Substitutions in a minibinder against an HxlR family transcriptional regulator

The target is an HxlR family transcriptional regulator from Alphaproteobacteria.

Target sequence: MVLDRIGDKWAVLILILLQTEPRRFNQLRRGIEGISQKMLAQTLRSLERDGLVSRRAFATVPVTVEYAITPLGRTLAETVDALRIWAETHISAVVEAQRDYDRRQEGEAAQAA

Starting binder sequence: SDEEREFARALLEAARSGLFKDLDQLEDFAYNYVLGNLGPEFSDEMEKLIRRYLAEARKYLDR

Predicted structure:
Amino acid sequence: MVLDRIGDKWAVLILILLQTEPRRFNQLRRGIEGISQKMLAQTLRSLERDGLVSRRAFATVPVTVEYAITPLGRTLAETVDALRIWAETHISAVVEAQRDYDRRQEGEAAQAA
Amino acid sequence: SDEEREFARALLEAARSGLFKDLDQLEDFAYNYVLGNLGPEFSDEMEKLIRRYLAEARKYLDR
């Protein structure tokens, strides 16, 4: 379901990276902090199945495969771009909130023990 | 399966070819082969298959 793609951070990050240029498998992996090869492969398969990303194989030696955003994928990426902007603008505030929460949990655990 | 044997053979031949300089390139080949040729879904079994044959094939990268 398309909403599942929007809620999947790996799918969002892949679409954002592919908006600028086609990329190889390990270029995508290295461009997305924390993604495993398994998670990347699963997410690319899902995006390809949805028609949002395509594979392009070139007859080079050795063979080169690139992943590219499709016209359909670009329409979705426009919607997702607002989410990226929000995340980039507010990530520091999110991190601060997480640290505040963790400090409260640590303080509560120390007092309860 | 016949598809599994073809993947293993192709990966081993790619590794032995001398055309792949490092594990990064060989990993690209292996994952792209499976994504382009095997099954509609990428399962845990496919990941295990890739890792198994990569472990064998990387020995031929002269590293």
């Amino acid at each position: 379901m398309v909403l599942d793609r929007i809620g999947d951070k790996w799918a969002v990050l892949i679409l954002i990276l592919l908006q600028t240029e086609p990329r190889r498998f390990n270029q995508l992996r290295r461009g997305i902090e924390g993604i495993s090869q398994k998670m990347l492969a699963q997410t690319l398969r899902s995006l390809e199945r949805d028609g949002l990303v395509s594979r392009r194989a070139f007859a080079t030696v050795p063979v080169t495969v690139e992943y590219a955003i499709t016209p359909l994928g670009r329409t979705l990426a426009e919607t997702v771009d607002a989410l990226r902007i929000w995340a980039e603008t507010h990530i520091s505030a999110v991190v601060e909130a997480q640290r505040d929460y963790d400090r409260r949990q640590e303080g509560e655990a120390a007092q309860a023990a | 399966s016949d598809e599994e044997r073809e993947f293993a053979r192709a990966l081993l031949e790619a590794a032995r070819s001398g055309l792949f300089k490092d594990l990064d390139q060989l990993e690209d080949f292996a994952y792209n082969y499976v994504l382009g040729n095997l099954g509609p879904e990428f399962s845990d079994e496919m990941e295990k298959l890739i890792r198994r044959y990569l472990a064998e094939a990387r020995k031929y990268l002269d590293r």

All structures and binding changes described here are computed predictions, and none has been confirmed by measurement.

After N32D, the predicted affinity for the target is far lower than that of the starting binder, our initial baseline. Asn32, in the binder's second helix, rests against target Val65 and hydrogen-bonds to target Tyr67. The mutant cannot be placed on the target with confidence. Aspartate has nearly the same shape but cannot donate a side-chain hydrogen bond, and its charge is probably costly beside a valine.

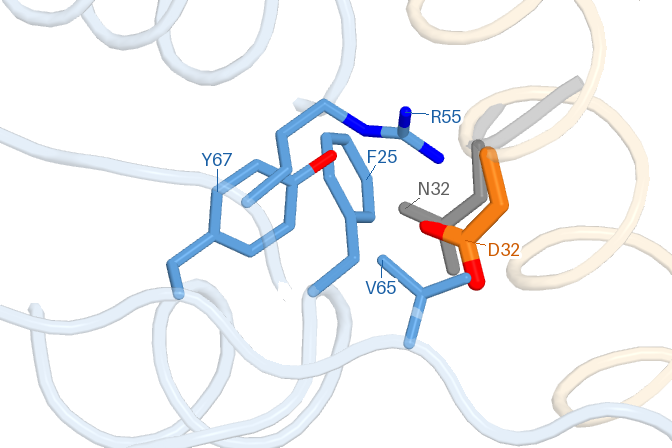
N32D overlaid on the earlier design's pose near target Phe25, Arg55, Val65 and Tyr67, with the old side chain gray, the new one orange and target residues blue. Dashes in these pictures mark polar contacts in a single prediction; the discussion ignores those that don't recur across predictions.

Next we evaluate Y31K with L38I. This mutant is predicted to bind far more weakly than the baseline. Binder Tyr31, in the second helix, lies against target Phe25 and Gln37, while the backbone of Leu38, in the following loop, hydrogen-bonds to target Arg45. No reliable pose emerges. Lysine would replace a flat ring with a flexible, charged chain, but the two substitutions cannot be judged separately.

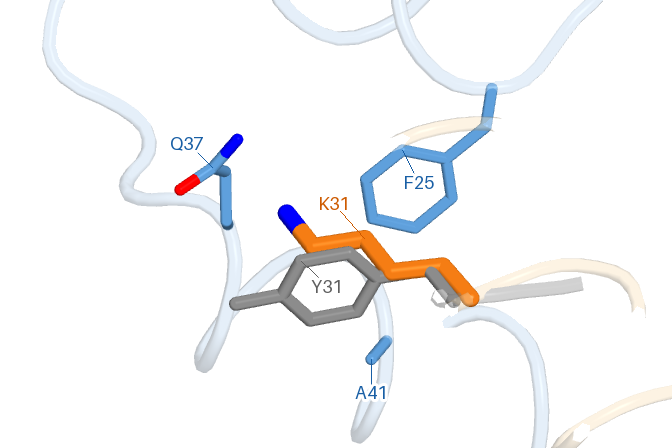
Y31K overlaid on the earlier design's pose, with target Phe25, Gln37 and Ala41.

For Y31D, computed binding to the target is far lower. Here the ring that meets target Phe25 and Gln37 is the only thing changed, and again the pose is uncertain. A short, charged aspartate presumably cannot cover the nonpolar surface of Phe25.

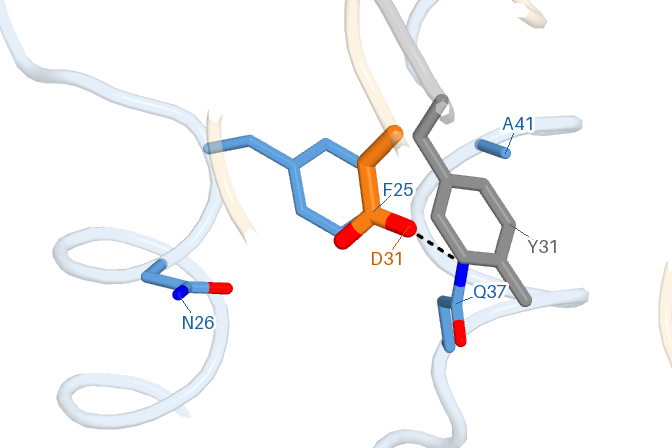
Y31D, with target Phe25, Asn26, Gln37 and Ala41.

Our calculations indicate that L35Y strongly disfavors complex formation. Binder Leu35, near the end of the second helix, nestles among target Phe25, Ala41 and Arg45, and its backbone hydrogen-bonds to that arginine. The mutant has no dependable binding mode, which suggests that a long, rigid tyrosine does not fit the space leucine fills.

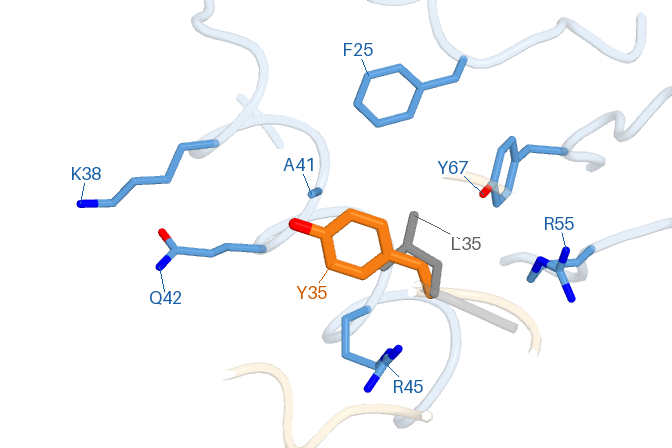
L35Y overlaid on the earlier design's pose, with target Phe25, Lys38, Ala41, Gln42, Arg45, Arg55 and Tyr67.

With L19M and D28Y together, modelled binding worsens sharply. Binder Leu19, in the loop after the first helix, touches target Val61 and Pro62. Binder Asp28, in the second helix, forms a salt bridge with target Arg24 and sits against target Asn26, hydrogen-bonding to its backbone. The mutant's placement is unresolved. Trading a small acid for a bulky ring is the more drastic change and the likelier cause, though this pair does not isolate it.

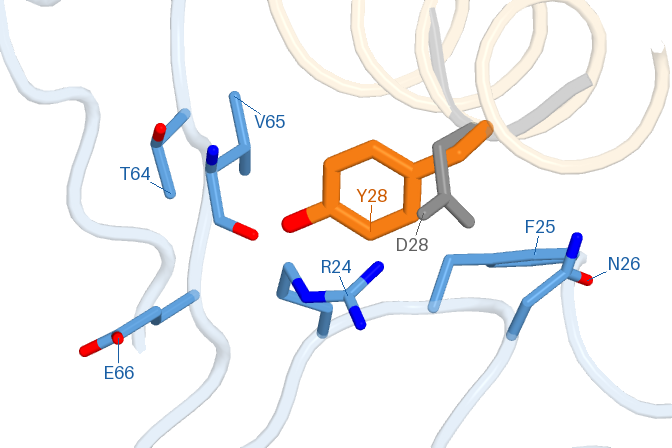
D28Y overlaid on the earlier design's pose, with target Arg24, Phe25, Asn26, Thr64, Val65 and Glu66.

If the binder takes on G39S, its engagement with the target is expected to be enhanced. Position 39, in the loop after the second helix, hydrogen-bonds to target Arg45 through its backbone as either glycine or serine. Elsewhere, binder Phe29 gains contact with target Pro62, while binder Asp24 and Asp28 each lose an interaction with target Asn26. These shifts do not clearly explain the gain, although serine may restrain the loop. G39S is carried forward into the baseline.

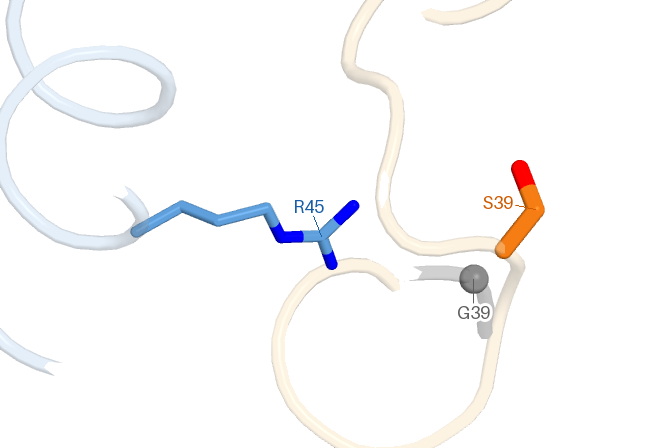
G39S, with target Arg45.

After N32D on this new baseline, predicted affinity is far lower. Binder Asn32 here has a backbone hydrogen bond to target Arg55 as well as its contacts with Val65 and Tyr67, and the mutant once more lacks a trustworthy pose. Even with an arginine nearby, this site on the target's strands appears to prefer the neutral amide.

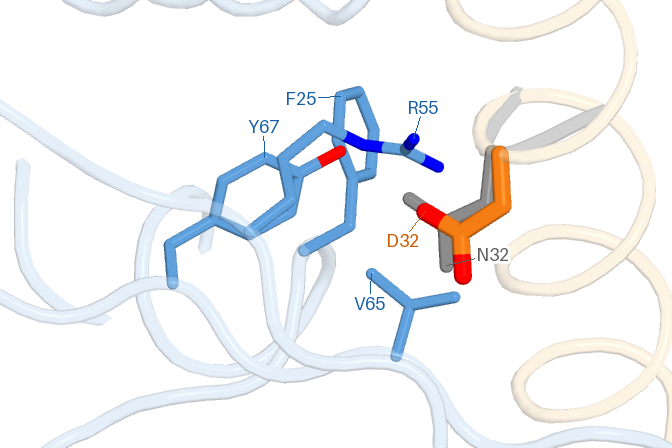
N32D overlaid on the earlier design's pose, with target Phe25, Arg55, Val65 and Tyr67.

We then evaluate E47F. This mutant is predicted to bind more weakly than the baseline. Glu47, in the binder's third helix, lies against target Lys38, and phenylalanine reaches both Lys38 and Gln37. Binder Asp24 regains a backbone hydrogen bond to target Asn26, while binder Phe29 leaves target Pro62. The ring's extra contact probably fails to repay the loss of a negative charge near the lysine.

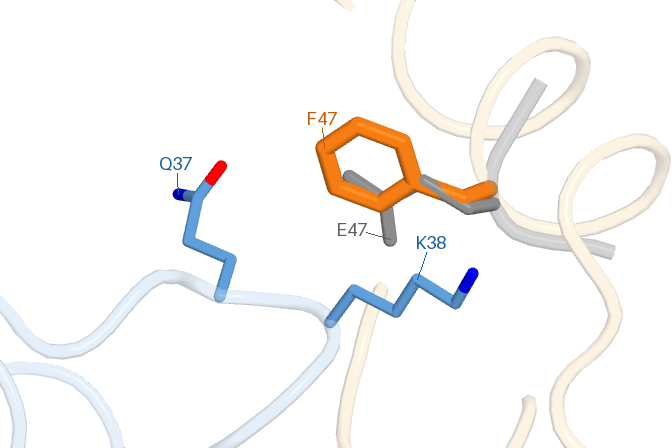
E47F, with target Gln37 and Lys38.

For A14H with P40G, computed binding is far higher. Ala14, in the binder's first helix, has no steady contact with the target, whereas histidine reaches target Pro62. Loop position 40 keeps its backbone hydrogen bond to target Arg45 as glycine. Binder Gln25 also meets Pro62 as Leu19 leaves it, the backbone of Leu38 bonds to Arg45 as that of Ser39 lets go, and binder Tyr31 loses a hydrogen bond to target Gln37. The histidine ring may make a good face for the proline, and glycine may let the loop settle around the arginine, but neither can be credited alone. Both join G39S in the baseline.

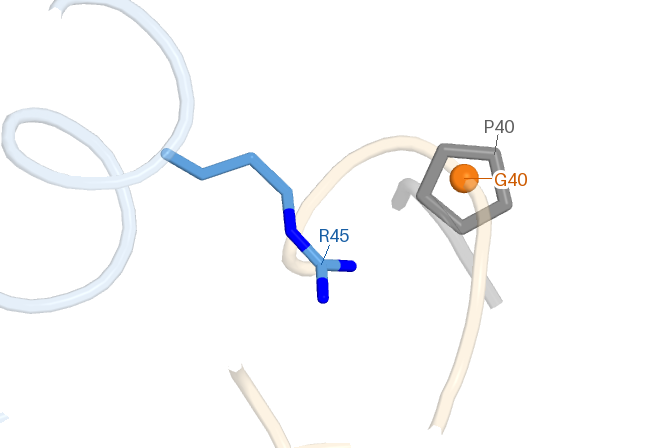
P40G, with target Arg45.

The calculations indicate that L35A with F42Y strongly disfavors complex formation. Binder Ala35 keeps the backbone hydrogen bond to target Arg45 but loses leucine's packing against Phe25, Ala41 and Arg45. At loop position 42, tyrosine retains phenylalanine's contacts with target Lys38, Ala41 and Gln42, including a backbone hydrogen bond to Gln42. A new salt bridge from binder Glu27 to target Arg29 and a hydrogen bond from binder Tyr31 to target Gln37 do not compensate. The space vacated at position 35 is the likelier cause, though the added hydroxyl at 42 could contribute.

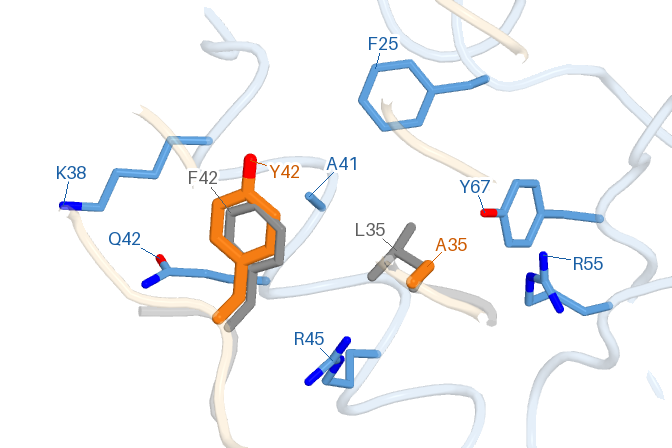
F42Y and L35A, with target Phe25, Lys38, Ala41, Gln42, Arg45, Arg55 and Tyr67.

With E47D, modelled binding holds at about the same level. Aspartate touches target Lys38 just as glutamate does. Set beside E47F, this suggests that charge matters more than reach at binder position 47. The baseline keeps Glu47.

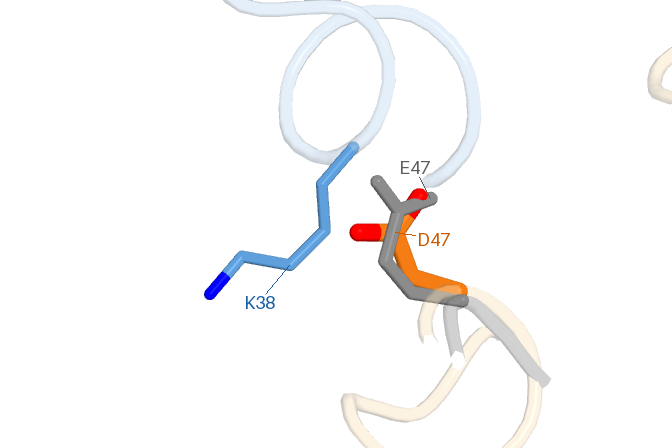
E47D, with target Lys38.

If the binder takes on Y31F, its engagement with the target is expected to be roughly preserved. Phenylalanine lies against target Phe25 and Gln37 as tyrosine does. The hydroxyl therefore seems dispensable, and the aromatic ring, absent from the lysine and aspartate mutants, seems to do the work. The baseline keeps Tyr31.

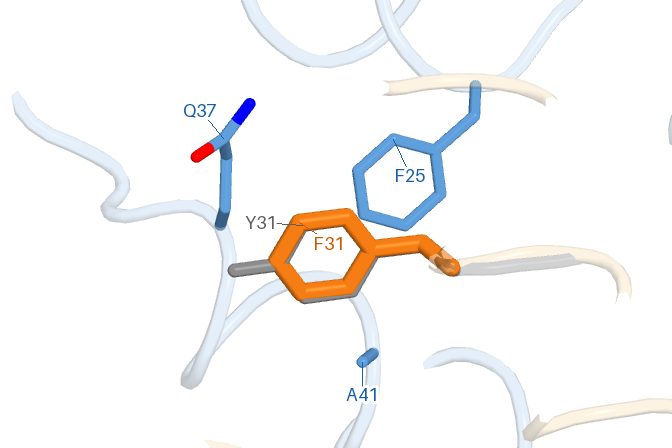
Y31F, with target Phe25, Gln37 and Ala41.

After L19R, predicted affinity is about the same. Binder Leu19 touches target Val61, whereas arginine touches the neighboring Pro62, and binder Gln25 loses its contact with that proline. Arginine's long aliphatic stem can plausibly stand in for leucine while its charge stays in solvent. The substitution is not carried forward.

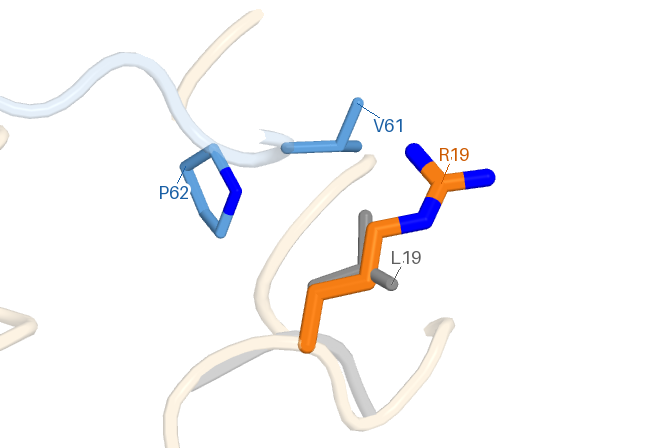
L19R, with target Val61 and Pro62.

We evaluate E47F again, now alongside His14 and Gly40. This mutant is predicted to bind more weakly than the baseline. As before, the ring adds target Gln37 to the contact with Lys38. Binder Asp24 also gains a salt bridge with target Arg24, and binder Tyr31 a hydrogen bond to Gln37. More contacts need not mean a better design, and the repeated result supports keeping an acid near Lys38.

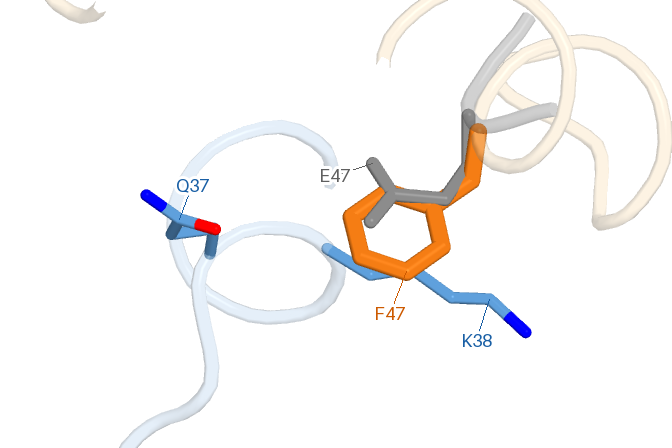
E47F, with target Gln37 and Lys38.

For D28N, computed binding is lower. Asparagine keeps the hydrogen bond from binder position 28 to the backbone of target Asn26, and binder Tyr31 gains one to target Gln37, so no lost contact explains the drop. A reasonable inference is that the negative charge helps near target Arg24, even though this baseline shows no steady salt bridge between them.

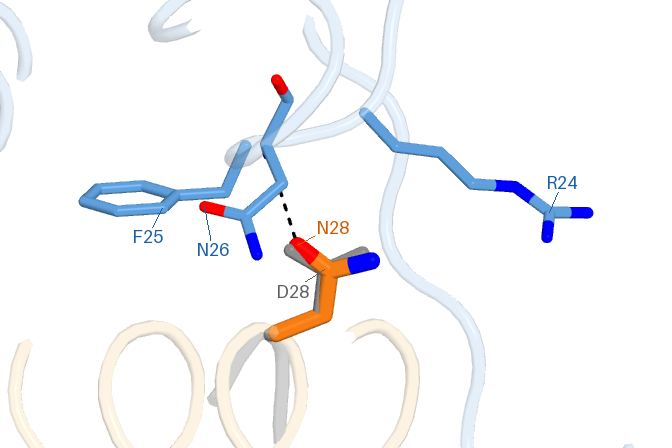
D28N, with target Arg24, Phe25 and Asn26.

Our calculations indicate that D24Y disfavors complex formation. Asp24, early in the binder's second helix, forms a salt bridge with target Arg30 and hydrogen-bonds to target Asn26 through both side chain and backbone. Tyrosine still rests against Asn26 and keeps the backbone bond, but both polar side-chain interactions disappear. That loss probably outweighs a new hydrogen bond from binder Asp28 to Asn26.

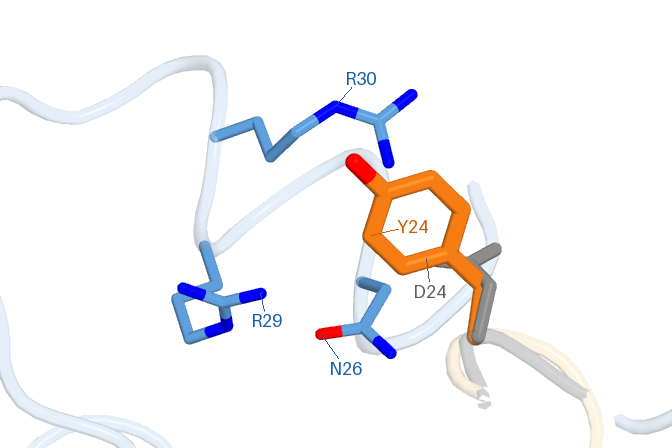
D24Y, with target Asn26, Arg29 and Arg30.

With D28N and Y31F together, modelled binding worsens. Binder Asn28 keeps its hydrogen bond to the backbone of target Asn26 and also presses against that residue. Binder Phe31 stays on target Phe25 and Gln37, while binder Gln25 loses target Pro62. Since Y31F alone makes little difference and D28N alone is unfavorable, the missing charge at position 28 is the probable cause.

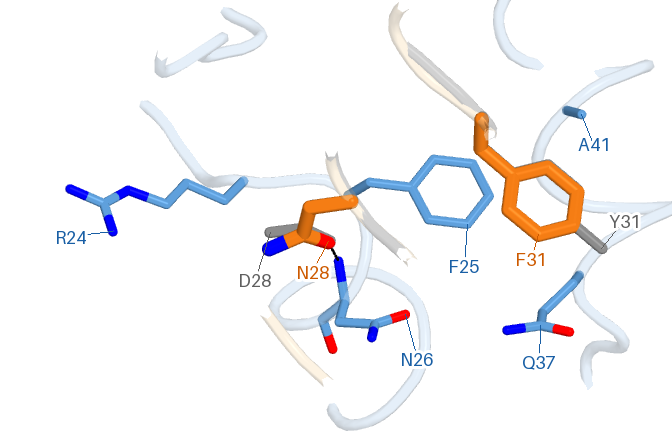
Y31F and D28N, with target Arg24, Phe25, Asn26, Gln37 and Ala41.

The best design overall carries A14H, G39S and P40G. It is predicted to bind far better than the starting binder, and its interface is modelled with confidence.

Final binder sequence: SDEEREFARALLEHARSGLFKDLDQLEDFAYNYVLGNLSGEFSDEMEKLIRRYLAEARKYLDR

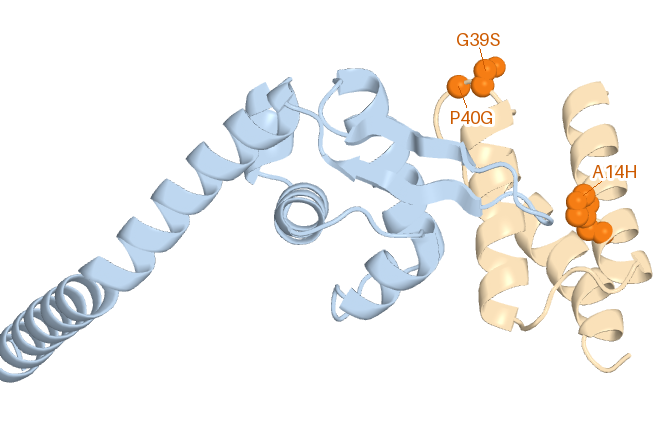
The whole final complex, with the target pale blue, the binder pale orange and side chains that differ from the start shown as orange spheres.

The predictions favor a binder whose second helix carries the core of the interface. They favor an aromatic ring, tyrosine or phenylalanine, at position 31 against target Phe25 and Gln37, a neutral asparagine at 32 against target Val65 and Tyr67, and leucine at 35 among target Phe25, Ala41 and Arg45. Around this core they favor acids facing the target's basic residues: Asp24 by Arg30, Asp28 near Arg24, and glutamate or aspartate at 47 by Lys38. Binder Asp44 also pairs with Lys38 and binder Phe42 lies against it, though neither is tested alone.

At the edges, the favored design has His14 against target Pro62, together with a Ser39 and Gly40 loop that offers backbone hydrogen bonds to target Arg45 from positions 38 and 40. Position 19 tolerates leucine or arginine. The predictions argue against a charge at 31 or 32, a much larger or probably a much smaller side chain at 35, and giving up the acid at 24, 28 or 47, even when the replacement adds contacts.